Side-chain changes in a minibinder against the high affinity nerve growth factor receptor of Araneoidea

Target sequence, possibly one domain of the receptor: MLPIRWMAPESITYGKFSLESDVWAYGVVLWEIFTLGKQPYYGHSNDEVVKLILQGILLSPPENSPPFICALMAGCWKTEVKDRFTFPEVYDMISPHIPDSRLVATPSQEDSDLRMDNENYLLPTGVTVLT

Starting binder, 65 residues: MNPYKIAELLLKSLEKNSDKAKEELKEELKKIFGDSPDVEKRVNKLIDKFLDYFKKKKKKLKKKK

Predicted starting complex, target first:
Amino acid sequence: MLPIRWMAPESITYGKFSLESDVWAYGVVLWEIFTLGKQPYYGHSNDEVVKLILQGILLSPPENSPPFICALMAGCWKTEVKDRFTFPEVYDMISPHIPDSRLVATPSQEDSDLRMDNENYLLPTGVTVLT
Amino acid sequence: MNPYKIAELLLKSLEKNSDKAKEELKEELKKIFGDSPDVEKRVNKLIDKFLDYFKKKKKKLKKKK
Repeated sequence: MLPIRWMAPESITYGKFSLESDVWAYGVVLWEIFTLGKQPYYGHSNDEVVKLILQGILLSPPENSPPFICALMAGCWKTEVKDRFTFPEVYDMISPHIPDSRLVATPSQEDSDLRMDNENYLLPTGVTVLT
Repeated sequence: MNPYKIAELLLKSLEKNSDKAKEELKEELKKIFGDSPDVEKRVNKLIDKFLDYFKKKKKKLKKKK
């Protein structure tokens, strides 16, 4: 069964799955996160959802969504692939806004050395390293 | 809530060797929405569906030869 509610228009119409349709799905998942897992196009059948997507009727960002999140979703849901955000563009939009906790870190050190993999890979160790 | 961090971790969960980013995303979502069994189940489902979608997509690209 196809995941209709996460599919870009070209996936529905032509069966094309690509990096560009992945960007569309990323936007839908982001929407689900900020609604705490509401169903995309809630209240509509799969057949209705197909029509909505092909008509260009988009999911609405949650009412209290930060403007940045709204902008990401809008760029992910461009009907034309050429107008849609790419993953590098999405990453470039995000990275300037990530809080920087690197009091002693350098860009090269952060790029190459994220190996705090003692026995618990999920969390940084409780040891503070100032070097 | 840090929406930028959530968006970053979601994006990083698509990369190869993304297990670390996936677990960090789960932890961030638990901090925001709670650590109840119901929330944890919904978060795991959401992330798994997302990754499964991309896995199917990559298999199709490989087979499109």

The site was a largely helical, nonpolar surface. The binder's first helix lay along target residues Tyr26, Val29, Leu30, Ile33 and Phe34 and reached across to Phe68, Phe87, Tyr91 and Ile94. Its third helix ran past the target's acidic Glu32 and Asp22 toward Phe17. All structures and changes in binding were computed, and none was checked by measurement.

The first design carried E15Y, at a binder loop position where glutamate had no steady contact with the target. The interface after this change was plausibly as stable as before. The modelled pose shifted, but tyrosine found no lasting partner either, and the starting sequence remained the working design.

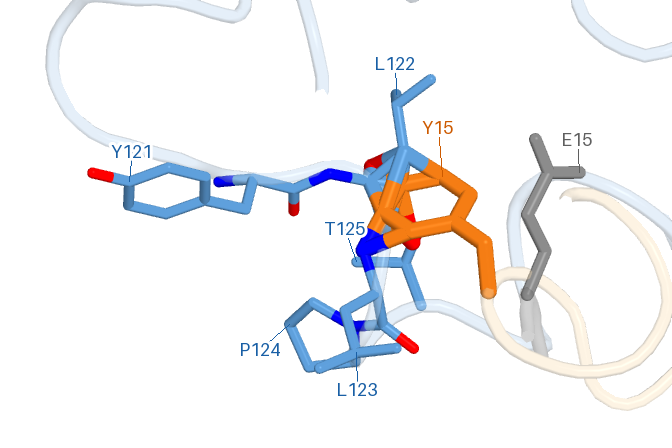
E15Y near target Tyr121 to Thr125, with the old binder laid onto the new pose, the old side chain gray, the new one orange and target residues blue. The close-ups each come from a single predicted structure, whose polar contacts are dashed; the description keeps to bonds found in a majority of the models.

L11V shortened a first-helix leucine that touched target Tyr26, Phe87, Val90 and Tyr91. Carrying it, the complex was predicted to be less stable, and the change was dropped. The binder could not be placed reliably. Valine probably lacked the reach to fill this aromatic pocket, and its branching near the backbone also suits helices less well.

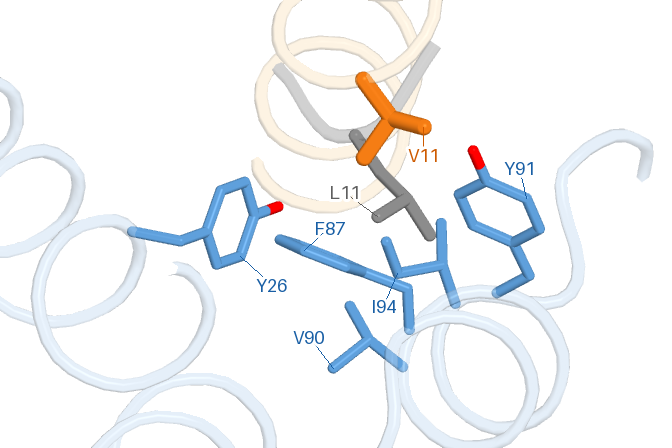
L11V with target Tyr26, Phe87, Val90, Tyr91 and Ile94.

L10Q replaced the neighboring leucine, which sat against target Tyr26, Val29, Leu30 and Ile33. It yielded a looser predicted binder and was discarded. The binding mode again became uncertain, perhaps because burying an amide among greasy side chains costs it hydrogen bonds to water with little in return.

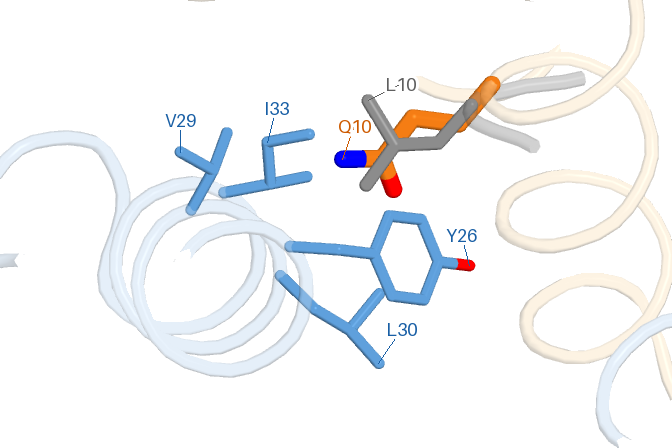
L10Q with target Tyr26, Val29, Leu30 and Ile33.

K57R changed a third-helix lysine that touched target Phe17 and Asp22 and hydrogen-bonded to the backbone of Ser18. The resulting interface was plausibly more stable, and this became the working design. Arginine kept the Phe17 and Asp22 contacts and formed a salt bridge with Asp22, although the backbone bond was absent. Binder Phe33, Phe50 and Tyr53 gained contacts with target Ile33, Trp6 and Leu2, respectively, while binder Leu46 left Ile33. The broad, flat guanidinium group may have suited a spot with both an acid and an aromatic ring.

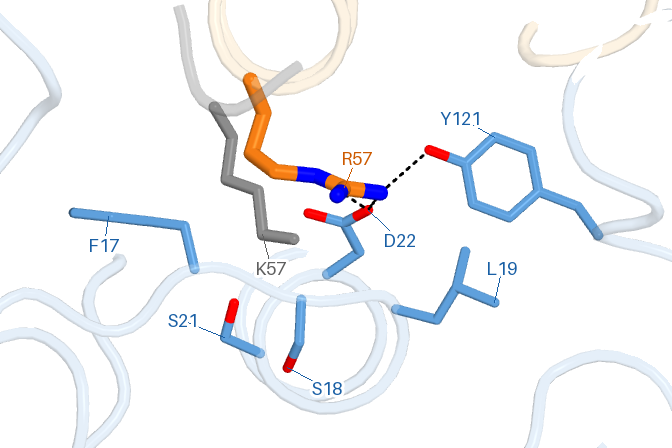
K57R with target Phe17, Ser18, Asp22 and Tyr121.

M1S/E8Y altered the binder's terminal methionine, which touched target Phe34, and a first-helix glutamate that touched Ile98. With both changes, the modelled complex appeared more stable, and both were kept. Ser1 made no steady contact, whereas Tyr8 spread over target Tyr91, Ile94 and Ile98. Binder Lys49 also gained a salt bridge with target Glu32, and binder Leu46 regained Ile33. A ring probably covered the nonpolar patch better than a carboxylate, but neither change was tested alone.

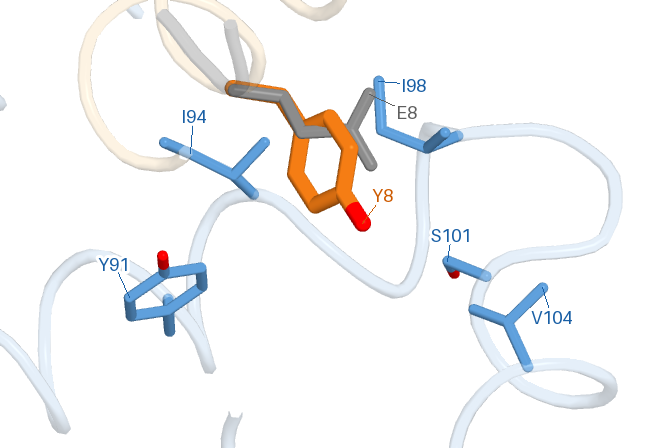
E8Y with target Tyr91, Ile94 and Ile98.

K56R replaced a third-helix lysine resting against target Leu2. The predicted binder was equivalent to the working design, which stood. Arginine exchanged that contact for a hydrogen bond to the backbone of target Met1, apparently an even trade.

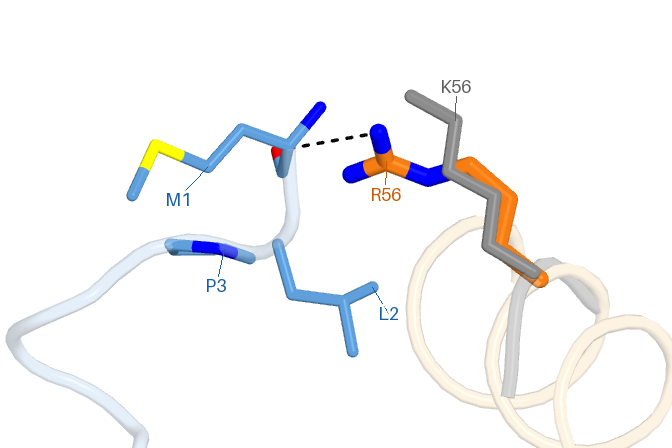
K56R with target Met1, Leu2 and Pro3.

Y4I removed a first-helix ring that lay against target Phe68 and His97. The interface was plausibly as stable as before, and the change was not adopted. Isoleucine reached the same residues, with small gains and losses elsewhere, suggesting that nonpolar bulk served here without an aromatic ring.

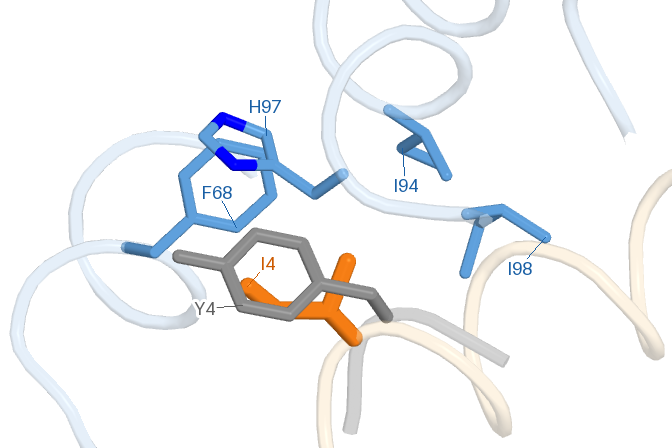
Y4I with target Phe68, Ile94, His97 and Ile98.

K64Y lay at the end of the third helix, where lysine only grazed target Gly15 and Lys16. The complex carrying it was predicted to match the working design in stability, so lysine stayed. Tyrosine made no persistent contact, and the position probably lay too far out to matter.

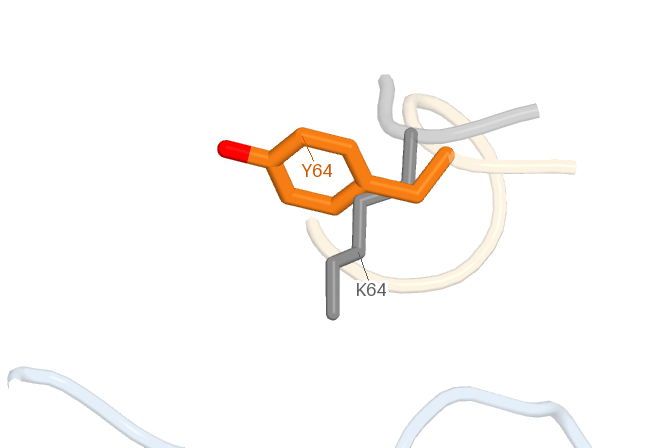
K64Y, with the old binder laid onto the new pose and no target residue close enough to draw.

A7V/K60N changed positions in the first and third helices. Binder Ala7 had touched target Ile94 and made a backbone hydrogen bond to Tyr26, while binder Lys60 had touched target Phe17. The pair yielded a binder of equivalent predicted affinity and was set aside. Val7 kept alanine's interactions and added target Leu30, Phe68 and Leu72, but Asn60 lost hold of the target. A gain may have offset a loss, or both changes may have mattered little.

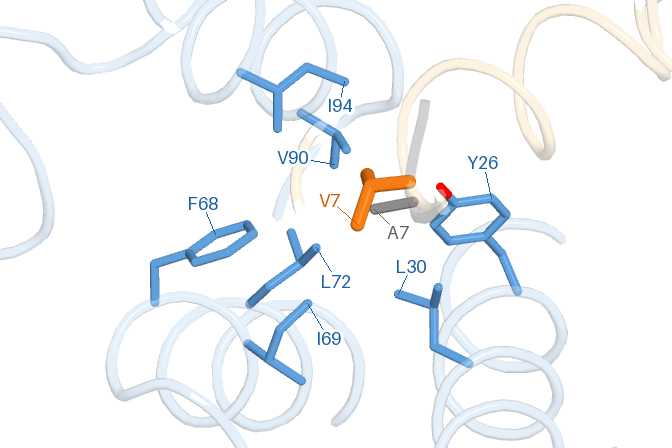
A7V with target Tyr26, Leu30, Phe68, Leu72 and Ile94.

E15D shortened the binder's loop glutamate, which by then brushed target Leu122, Leu123 and Pro124. The interface was plausibly no more or less stable, and the working design was retained. Aspartate only skimmed target Asn120 and Leu122. As with tyrosine, the position seemed to contribute little.

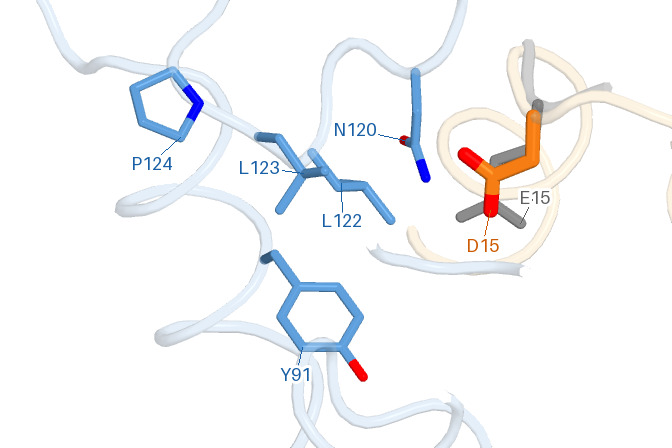
E15D with target Tyr91, Asn120, Leu122, Leu123 and Pro124.

S36M placed methionine in the loop after the binder's second helix, where serine had no regular target partner. Carrying it, the complex appeared more stable in the prediction, and it became the working design. Methionine reached the target's Leu36 and the pose shifted. Binder Arg57 gained a hydrogen bond to the backbone of target Ser18, while binder Arg42 lost one to that of target Leu36. The flexible nonpolar side chain may have extended the buried surface, although the shift could also have contributed.

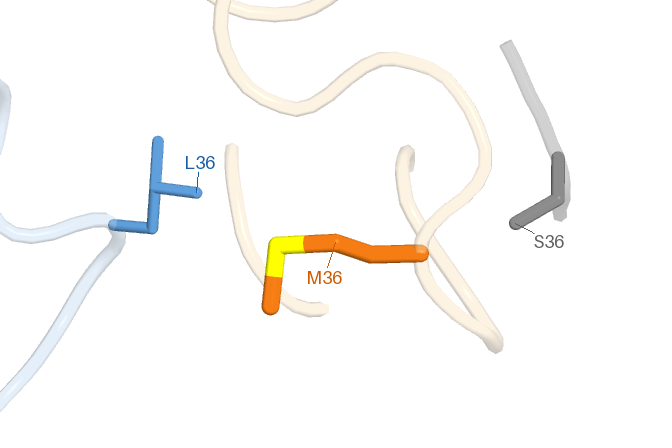
S36M with target Leu36, the old binder laid onto the new pose.

F54Y added a hydroxyl to a third-helix ring that lay against target Asp22. It gave a looser predicted binder and was not kept. Tyrosine still touched Asp22, without a hydrogen bond, and the pose moved. Some contacts formed elsewhere, but binder Leu10, Ile32 and Lys49 lost their links to target Ile33, Phe34 and Glu32, respectively. Accommodating the hydroxyl may have displaced the binder.

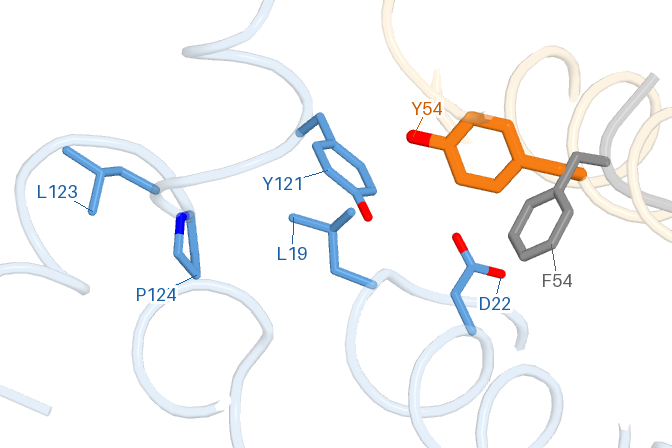
F54Y with target Leu19, Asp22 and Tyr121.

K49M removed the charge from a third-helix lysine that lay against target Trp6 and formed a salt bridge with Glu32. The interface was then plausibly less stable, so lysine was retained. Methionine preserved the Trp6 contact but could not pair with the acid, and binder Arg57 lost its bond to target Ser18. The lysine's charge therefore seemed to matter along with its hydrocarbon stem.

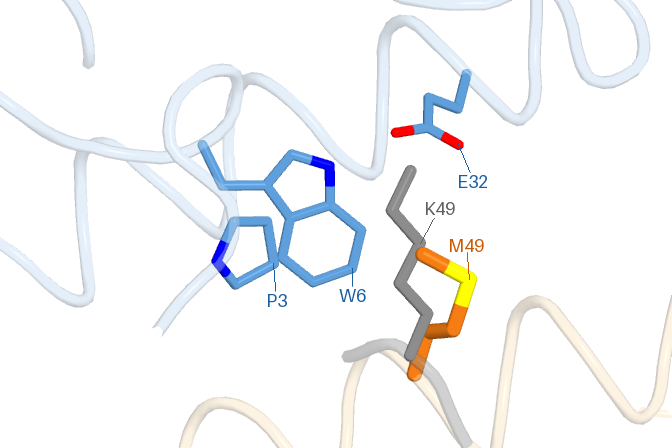
K49M with target Pro3, Trp6 and Glu32.

R57K restored the binder's original lysine in place of the arginine that engaged target Phe17, Asp22 and the Ser18 backbone. The modelled complex appeared less stable, and arginine stayed. In a shifted pose, lysine kept the Phe17 contact and the salt bridge but lost the backbone bond and the close fit against Asp22. Binder Tyr53 also left target Leu2. Arginine's advantage thus probably came from its shape and wider hydrogen-bonding ability, since either residue could supply the charge pair.

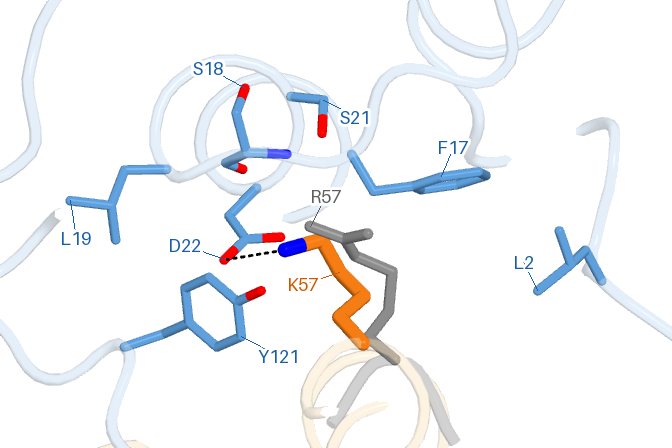
R57K with target Leu2, Phe17, Ser18 and Asp22.

A7Y/Y8R changed adjacent binder residues: the alanine beside target Tyr26 and Ile94, and the tyrosine covering Tyr91, Ile94 and Ile98. Together they yielded a far looser predicted binder and were discarded. No dependable binding mode emerged. Tyrosine may have overfilled a space that had accepted valine, and arginine may have suited the nonpolar patch poorly, but the two effects could not be separated.

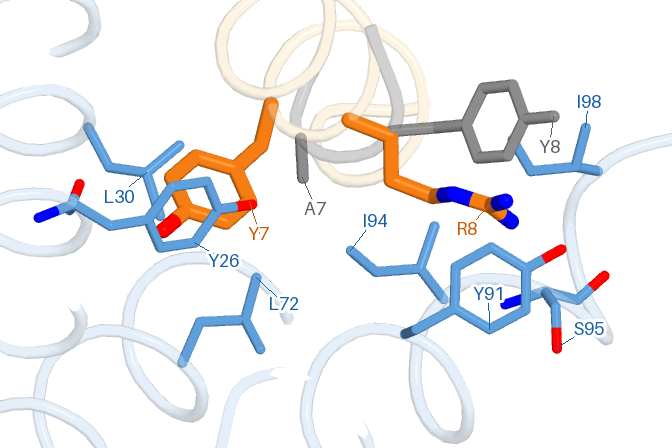
A7Y/Y8R laid onto the earlier design's pose, with target Tyr26, Leu30, Leu72, Tyr91, Ile94 and Ile98.

Y8F/R57K removed the hydroxyl from the binder ring over target Tyr91, Ile94 and Ile98, and again replaced the arginine at target Phe17, Ser18 and Asp22. The interface was plausibly less stable, and neither change was kept. Phe8 held tyrosine's contacts and added target Leu103, while Lys57 showed the same losses as before and the pose shifted. Because R57K alone had lowered predicted binding, there was no need to blame phenylalanine.

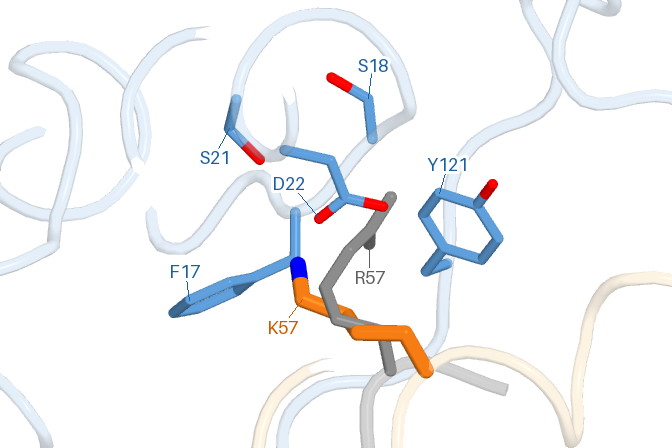
R57K with target Phe17, Ser18 and Asp22, the old binder laid onto the new pose.

P3Q replaced a proline at the start of the first helix that touched target Phe34, Pro66 and Ile69. Carrying it, the complex was predicted to be more stable, and it became the working design. Glutamine touched the same residues. Binder Leu14 gained target Leu122, while binder Tyr8 and Ile32 lost target Tyr91 and Phe34, respectively. These contacts did not explain the improvement.

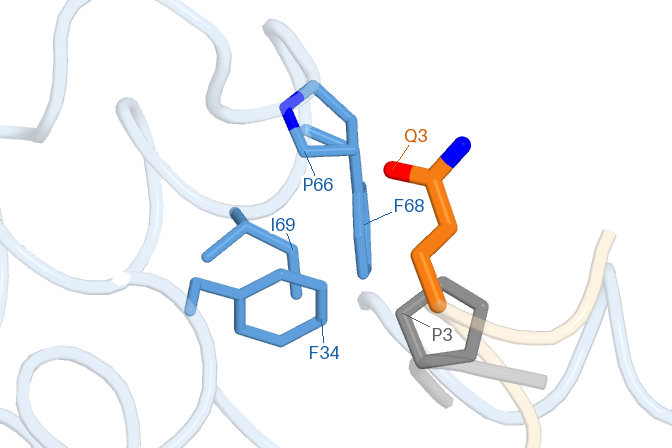
P3Q with target Phe34, Pro66, Phe68 and Ile69.

L46R introduced a charge at a third-helix leucine that lay against target Glu32 and Ile33. It yielded a looser predicted binder, and leucine stayed. Arginine formed a salt bridge with Glu32 and reached target Trp6 but gave up Ile33. The pose shifted and first-helix contacts were rearranged, with binder Leu10 also losing Ile33. The new charge pair probably did not repay uncovering this nonpolar residue, particularly as binder Lys49 already paired with Glu32.

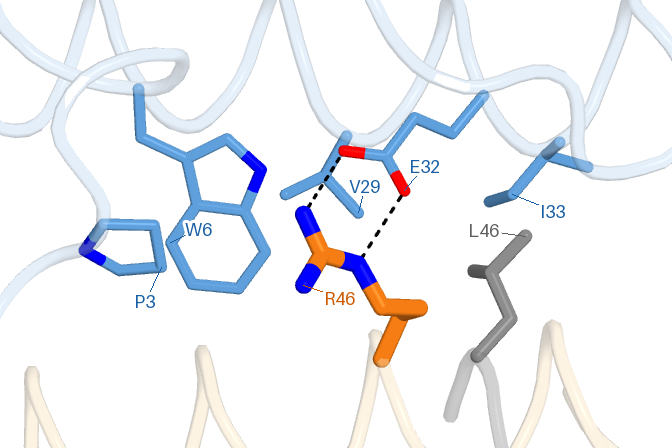
L46R with target Trp6, Val29, Glu32 and Ile33.

The best design overall carried M1S/P3Q/E8Y/S36M/K57R. It was predicted to bind far better than the starting binder, and its interface was modelled with confidence.

Final sequence: SNQYKIAYLLLKSLEKNSDKAKEELKEELKKIFGDMPDVEKRVNKLIDKFLDYFKKRKKKLKKKK

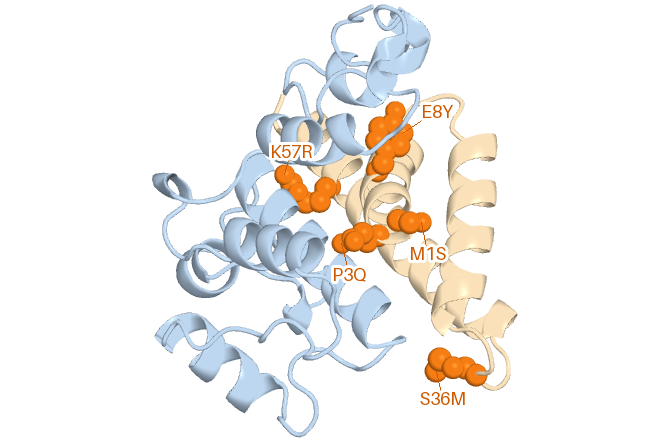
The final complex, with the target pale blue, the binder pale orange and side chains that differ from the start as orange spheres.

The predictions favored a binder with a well-filled nonpolar center. This meant leucine at binder positions 10 and 11, against the target surfaces around Tyr26, Ile33 and Phe87, and leucine at 46 to cover Ile33. Position 7 accepted alanine or, in a paired change, valine. An aromatic ring at 8 appeared to suit target Ile94 and Ile98, although that evidence also came from paired changes. Methionine at 36, reaching target Leu36, and glutamine at 3 were each preferred to the original residue.

Along the third helix, the predictions favored positive charge at the target's acids, with lysine at binder position 49 for Glu32 and arginine rather than lysine at 57 for Asp22. Positions 4, 15, 56 and 64 tolerated the replacements tried without benefit. The predictions argued against shortening binder Leu11, making Leu10 polar, adding a hydroxyl to Phe54, neutralizing Lys49, combining a large ring at 7 with a charge at 8, or trading the nonpolar contact at 46 for another salt bridge.